Side-chain changes in a minibinder against a Pontibacter DUF4142 protein

The starting design was a 65-residue minibinder that laid its third helix across a largely helical surface of the target, a DUF4142 domain-containing protein from Pontibacter. All structures and binding effects described here were computed, not measured.

Target sequence: MKQMRIKRWNILLLLVPFIFFTACDDDEDVDVDVMTPTAFIQEAAAIDTFEIVTANLALQNSTQAEVQEFAQLMLQEHTATRAQLRTMARERNISLQMNMTQERERIRTRLQSQTGTPFDKDYANVQVEAHEDAIQFYERARDRLQDQDLKTLADQILLRLRDHLREAQQLKDFTDQL

Starting binder sequence: QDEIRRLLDFLLTDEGKRQFFSAMMDILAEFIGDNYDEEDDEDLELLADSAWNLAVFDLKKALRQ

A model of the two together, with the target as the first chain:
């Protein structure tokens, strides 16, 4: 009996375990990081806090009607969604935090120091970027939340954020020409 | 028109803003009622400041019409 028959059979056995290991790697293919209610509510409320704070600055520091009307819309919409998030947080014994990230604090401080056209241009750019980031967060939240009431709320807010981004892009086009 | 302008002028003073803020904080705390927590104060302060800015915006808009 030649060893070549055994070697050919051993090569086939080595391939079978490799295929089986690849098929059993479903845990890596299940790349759904579950977003907790706490993680969603706290970040969603922090987004709303940032939008409320910067909209208040715009109403105070801008004399441009288009900027003030956009800021009024941001203030109304994000105040409403933040109130819904507070209700959801209380139902779940989640504490809302008022703190902003260091990046958001730097943006707020920068905006606060500006008036007139420099403010208007910077505010519009901030609004485009913040709403792009918020949309990405809410798309991930919709996919990763398991809490059905929070998924429904995330869907509703996501529609409004897409409208807000269109308005922010129009505001940026306006302020780019100042 | 004159009444709107007088209200706007008052709200833009430091005293007018303080009176509005105090009244709004009392209203908001009353709405929350038994669920009110002192940790909510910063949140309610943000809402009260927002309400003042919206009131000023709305009064200014009314004067342009």
């Amino acid at each position: 009996m030649k060893q070549m028959r055994i070697k050919r059979w051993n090569i086939l056995l080595l391939l079978v375990p490799f295929i089986f290991f690849t098929a059993c790697d479903d845990d890596e293919d299940v790349d759904v990081d579950v977003m907790t209610p706490t993680a969603f509510i706290q970040e969603a409320a922090a987004i709303d806090t940032f939008e409320i704070v910067t909209a208040n600055l715009a109403l105070q520091n801008s004399t441009q009607a288009e900027v003030q009307e956009f800021a009024q819309l941001m203030l109304q919409e994000h105040t409403a969604t933040r109130a819904q998030l507070r209700t959801m947080a209380r139902e779940r014994n989640i504490s809302l935090q008022m703190n902003m990230t260091q990046e958001r604090e730097r943006i707020r401080t920068r905006l606060q120091s500006q008036t007139g056209t420099p403010f208007d241009k910077d505010y519009a750019n901030v609004q485009v970027e913040a709403h792009e980031d918020a949309i990405q967060f809410y798309e991930r939240a919709r996919d990763r939340l398991q809490d059905q009431d929070l998924k429904t709320l995330a869907d509703q807010i996501l529609l409004r954020l897409r409208d807000h981004l269109r308005e922010a892009q129009q505001l940026k086009d306006f302020t780019d020409q100042l | 028109q004159d009444e709107i302008r007088r209200l706007l002028d008052f709200l833009l003073t430091d005293e007018g803003k303080r009176q509005f803020f105090s009244a709004m904080m009392d209203i908001l705390a009353e709405f929350i009622g038994d669920n009110y927590d002192e940790e909510d104060d910063e949140d309610l302060e943000l809402l009260a400041d927002s309400a003042w800015n919206l009131a000023v915006f709305d009064l200014k808009k009314a004067l342009r019409q």

At one end of the helix, binder D40 formed a salt bridge with target R90, D43 paired with target R82 and R86, and E42 rested on target M98. In the middle, binder L46 lay against target I52 and M98, while binder S50 and N53 hydrogen-bonded to target N56. At the far end, binder L54 met target Q72 and L75, and binder F57 covered target L59, Q68, E69 and Q72. Each variant was built on and compared with the best design so far, called the baseline, and all changes were in the binder.

With I32W/E39S/S50G, computed binding went down. The tryptophan reached from helix 2 to target R86, and position 39 gave up only a faint contact, but glycine removed the serine's hydrogen bond to target N56 and most of its contact with target L75. The binder shifted, gaining backbone hydrogen bonds from its N35 to target R86 and R90 while its D43 lost the salt bridge to target R86. The losses may have outweighed the gains, and the starting design remained the baseline.

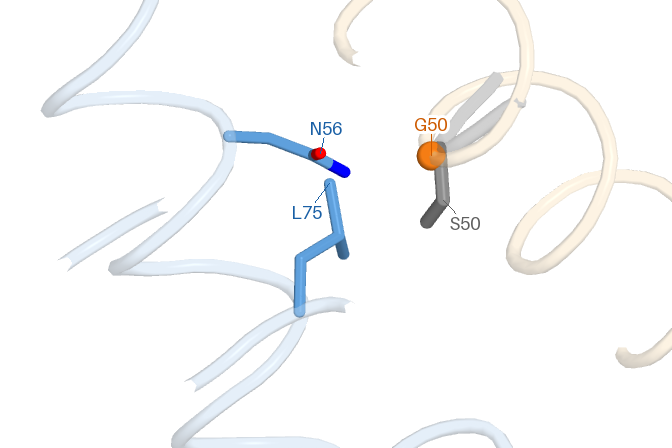
S50G near target N56 and L75, with the old binder superposed on the new pose and the old side chain in gray, the new in orange and target residues in blue. These views use one predicted model apiece and draw its polar contacts as dashes; some don't hold up in repeat predictions, and the text doesn't count them.

E39S/D43E/D49E was computed to be favorable and became the baseline. Binder E43 kept the salt bridges to target R82 and R86 and now lay along target R82 and M98. Position 49, previously at the edge of contact, settled against target N56 and hydrogen-bonded to target Q60, and binder L46 added target V53. Glutamate carries the charge of aspartate one methylene farther out, and that reach plausibly helped, although no change was tested alone. Binder S39 made no lasting contact.

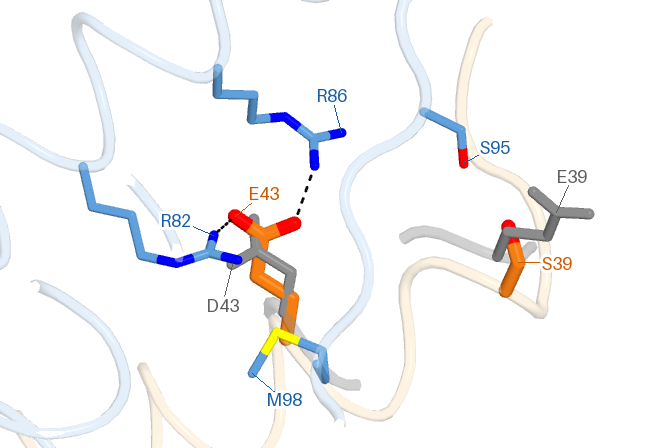
D43E and E39S with target R82, R86, S95 and M98.

F31E/S50G/F57Y raised computed binding, and all three changes were carried forward. Binder Y57 stayed against target Q68, E69 and Q72 but left target L59, G50 lacked the hydrogen bond to target N56, and position 31 remained outside the interface. Binder L54 gained target Q76, while binder K61 lost a salt bridge to target E69. These contacts did not readily explain the improvement.

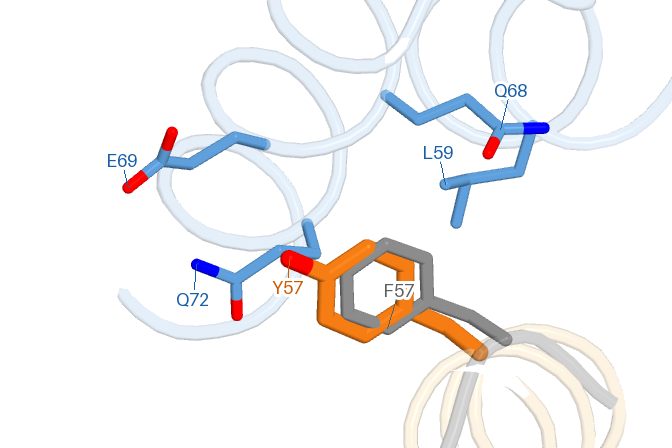
F57Y among target L59, Q68, E69 and Q72.

For I32L/L46F/L54I, computed binding fell sharply. Phenylalanine at 46 kept the leucine's partners and added target T49, but isoleucine at 54 held only target L75, losing Q72 and Q76. Position 32 lost a glancing contact, and binder E49 and Y57 lost packing against target N56 and E69, respectively. A bulkier residue at 46 or a beta-branched one at 54 may have seated the helix less well, despite a salt bridge gained between binder D40 and target R90.

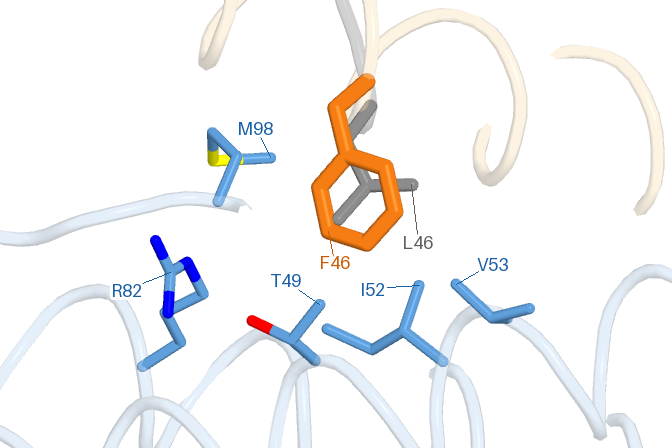
L46F with target T49, I52, V53, R82 and M98, the old binder superposed on the new pose.

The variant L46E/E49N/L54N was computed to be strongly unfavorable. It could not be placed reliably on the target, so its contacts were unknown. Both leucines had supplied nonpolar packing, and a charge facing target I52, V53 and M98, together with an amide facing target L75, probably suited those surfaces poorly.

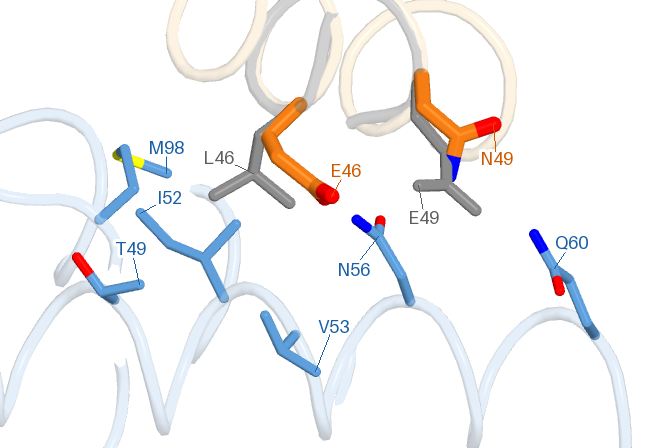
L46E and E49N superposed on the baseline pose, beside target T49, I52, V53, N56, Q60 and M98.

L47F/E49K/Y57N lowered computed binding. The phenylalanine turned a marginal contact into packing against target T79 and R82. Lysine at 49, however, lost the hydrogen bond to target Q60, and asparagine at 57 met only target L59, leaving Q68, E69 and Q72. The added packing apparently failed to make up for the missing ring and hydrogen bond.

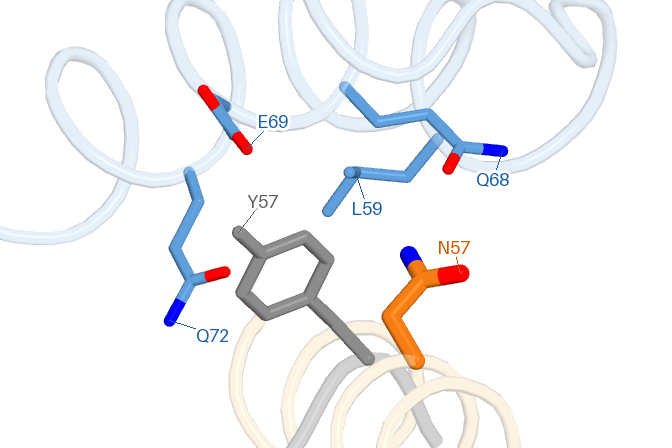
Y57N beside target L59, Q68, E69 and Q72.

After E42K/E49R/Y57H, computed binding went down steeply. The binder adopted a different pose, in which positions 42 and 49 had no stable partners and the histidine only grazed target A65. Replacing two acids with bases may have hindered docking near the target's arginines, but that effect could not be separated from the loss of the tyrosine.

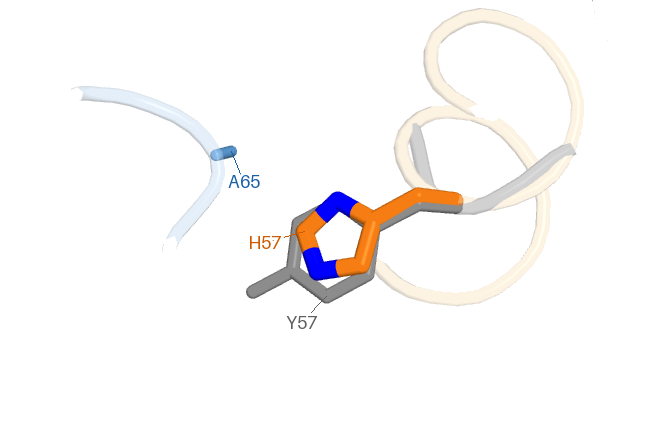
Y57H and target A65, with the old binder superposed on the new pose.

E42R/L46S/E49M was computed to be highly unfavorable. In another altered pose, binder R42 paired with target E105 but lay close to the like charge of target R108. Serine at 46 made a backbone hydrogen bond to target N56 in place of the leucine's hydrophobic packing, and methionine at 49 touched target N56 without bonding to Q60. Losing the leucine may have freed the helix to move.

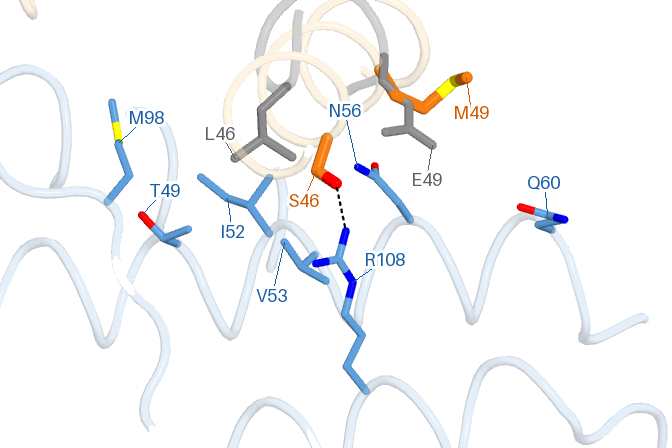
L46S and E49M with target T49, I52, V53, N56, Q60, M98 and R108.

With E42S/E43L/E49P came a large drop in computed binding, and no dependable pose emerged. Leucine at 43 could not form the glutamate's salt bridges to target R82 and R86, and proline, which lacks a backbone amide hydrogen, was liable to distort the binding helix. Either could have contributed.

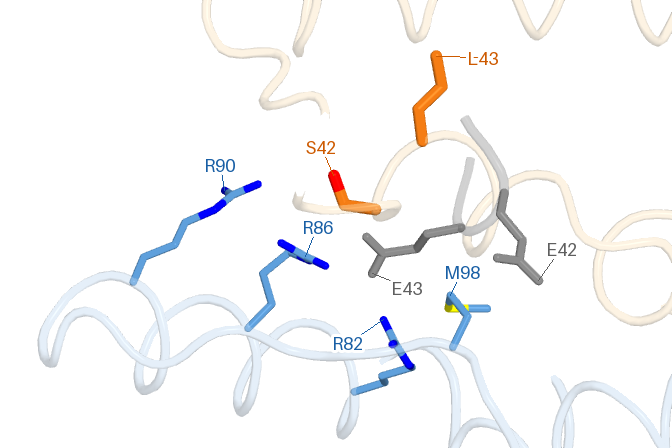
E43L and E42S superposed on the baseline pose, near target R82, R86, R90 and M98.

E42R/E43Q/Y57L sent computed binding far below the baseline. Glutamine at 43 preserved the packing against target R82 and M98 but lost the salt bridges, suggesting that shape without charge was insufficient there. It was not the only loss, since arginine at 42 merely brushed target M98 and leucine at 57 retained only target Q68.

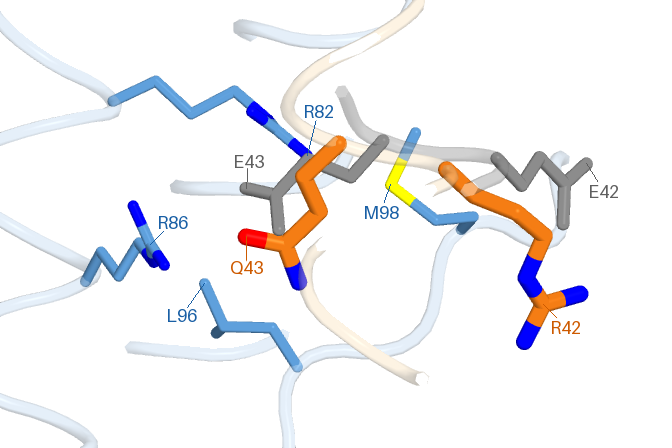
E43Q and E42R with target R82, R86, L96 and M98.

L7T/E30A/E42K left computed binding essentially unchanged, and the baseline was retained. Positions 7 and 30 had no lasting target contact before or after, and lysine at 42 rested on target M98 as glutamate had, presumably through its methylene groups. This tolerance suggested that E42K was not by itself responsible for the decline with E42K/E49R/Y57H.

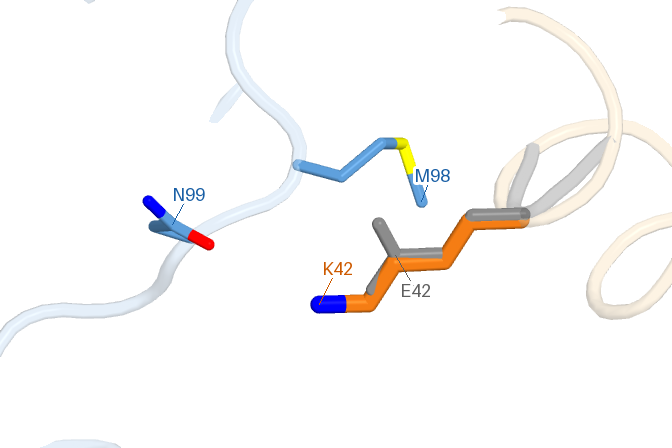
E42K beside target M98 and N99.

The combination I32M/E43N/L54F was computed to be very unfavorable and gave no reliable placement. Position 32 had only skimmed target R90, so the likelier causes were the short, neutral asparagine facing target R82 and R86 and the rigid ring where leucine had fitted against target Q72, L75 and Q76.

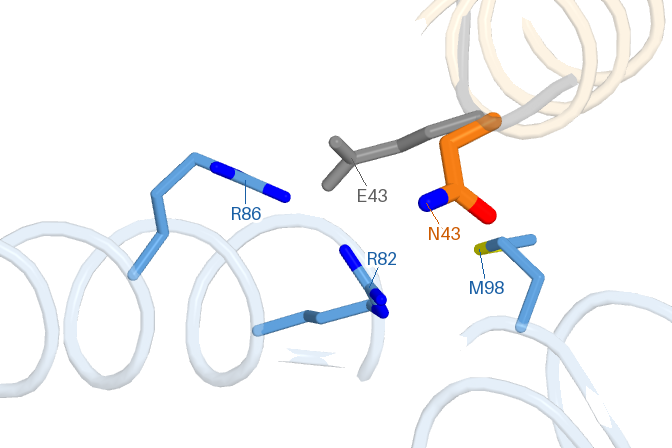
E43N superposed on the baseline pose, with target R82, R86 and M98.

For L46V/E49D/L54F, computed binding went down by a wide margin, again with an uncertain pose. Each change preserved chemical class but altered shape. Valine and aspartate shortened the reach toward the target's hydrophobic patch and Q60, respectively, while phenylalanine added bulk. Matching hydrophobicity and charge thus appeared insufficient along this face.

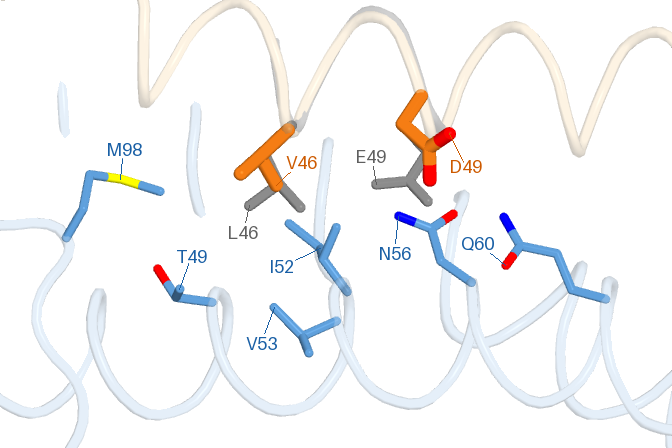
L46V and E49D superposed on the baseline pose, with target T49, I52, V53, N56, Q60 and M98.

With F21T/I27R/I32W, computed binding went up, and the variant became the baseline. Positions 21 and 27 stayed clear of the target, whereas tryptophan at 32 lay against target R86, an arginine of the kind that aromatic rings often accommodate well. Binder N35 gained packing with target R90, and binder W52 and N53 gained packing and a hydrogen bond, respectively, with target Q60. The tryptophan was the most direct candidate for the gain, but it was not isolated, and its presence in the unfavorable first variant suggested that any benefit depended on context.

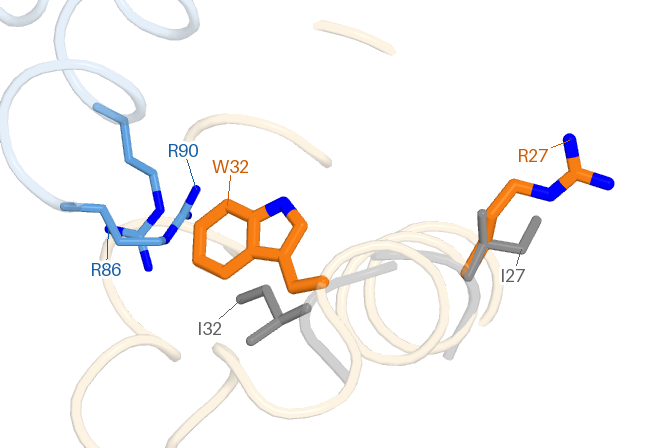
I32W and I27R with target R86 and R90.

E43W/L46I/K60S was computed to be strongly unfavorable. Tryptophan at 43 spread over target T49, I52, R82 and M98 but gave up the salt bridges, and isoleucine at 46 kept only target V53. Position 60 remained out of contact. The broader packing apparently could not replace the charge pairing and the leucine's fit.

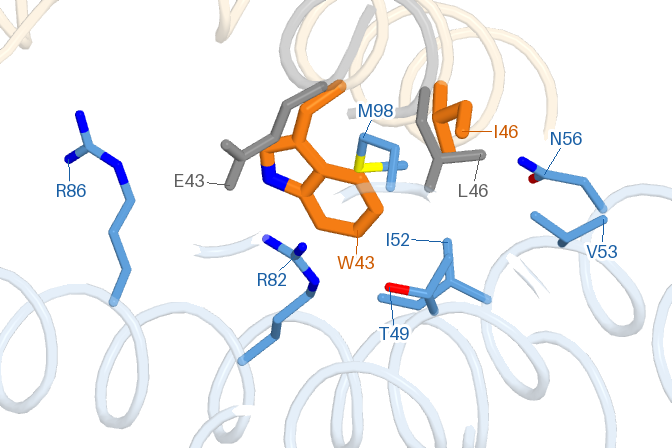
E43W and L46I among target T49, I52, V53, N56, R82, R86 and M98.

The best design overall carried F21T/I27R/F31E/I32W/E39S/D43E/D49E/S50G/F57Y. Its computed binding was far above that of the start, and its interface was predicted with confidence.

Final binder sequence: QDEIRRLLDFLLTDEGKRQFTSAMMDRLAEEWGDNYDESDDEELELLAEGAWNLAVYDLKKALRQ

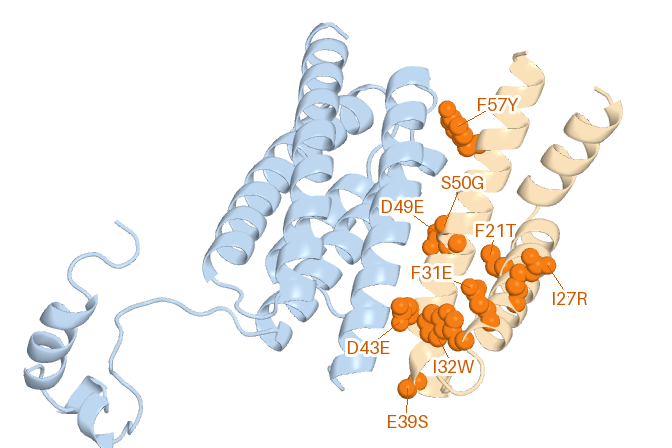
The final complex, with the target in pale blue, the binder in pale orange and side chains that differ from the start as orange spheres.

Taken together, the predictions favored a binding helix with an acidic end, a leucine-bearing middle and an aromatic far end, although changes always came in groups and each preference was therefore an inference. At the acidic end, binder E43 paired with target R82 and R86, supported by binder D40 and W32 at target R86. In the middle, leucine was preferred at 46, against target I52, V53 and M98, and at 54, against target Q72, L75 and Q76, while binder E49 and N53 supplied polar partners for the target's N56 and Q60 patch. At the far end, binder Y57 covered target L59, Q68, E69 and Q72 in the final model and hydrogen-bonded to target E69.

The predictions tolerated lysine at binder position 42 and, in a suitable background, glycine at 50. They disfavored every variant that removed the negative charge at 43, replaced the glutamate at 49, put asparagine, histidine or leucine at 57, or exchanged the leucine at 46 or 54, even for another hydrophobic residue.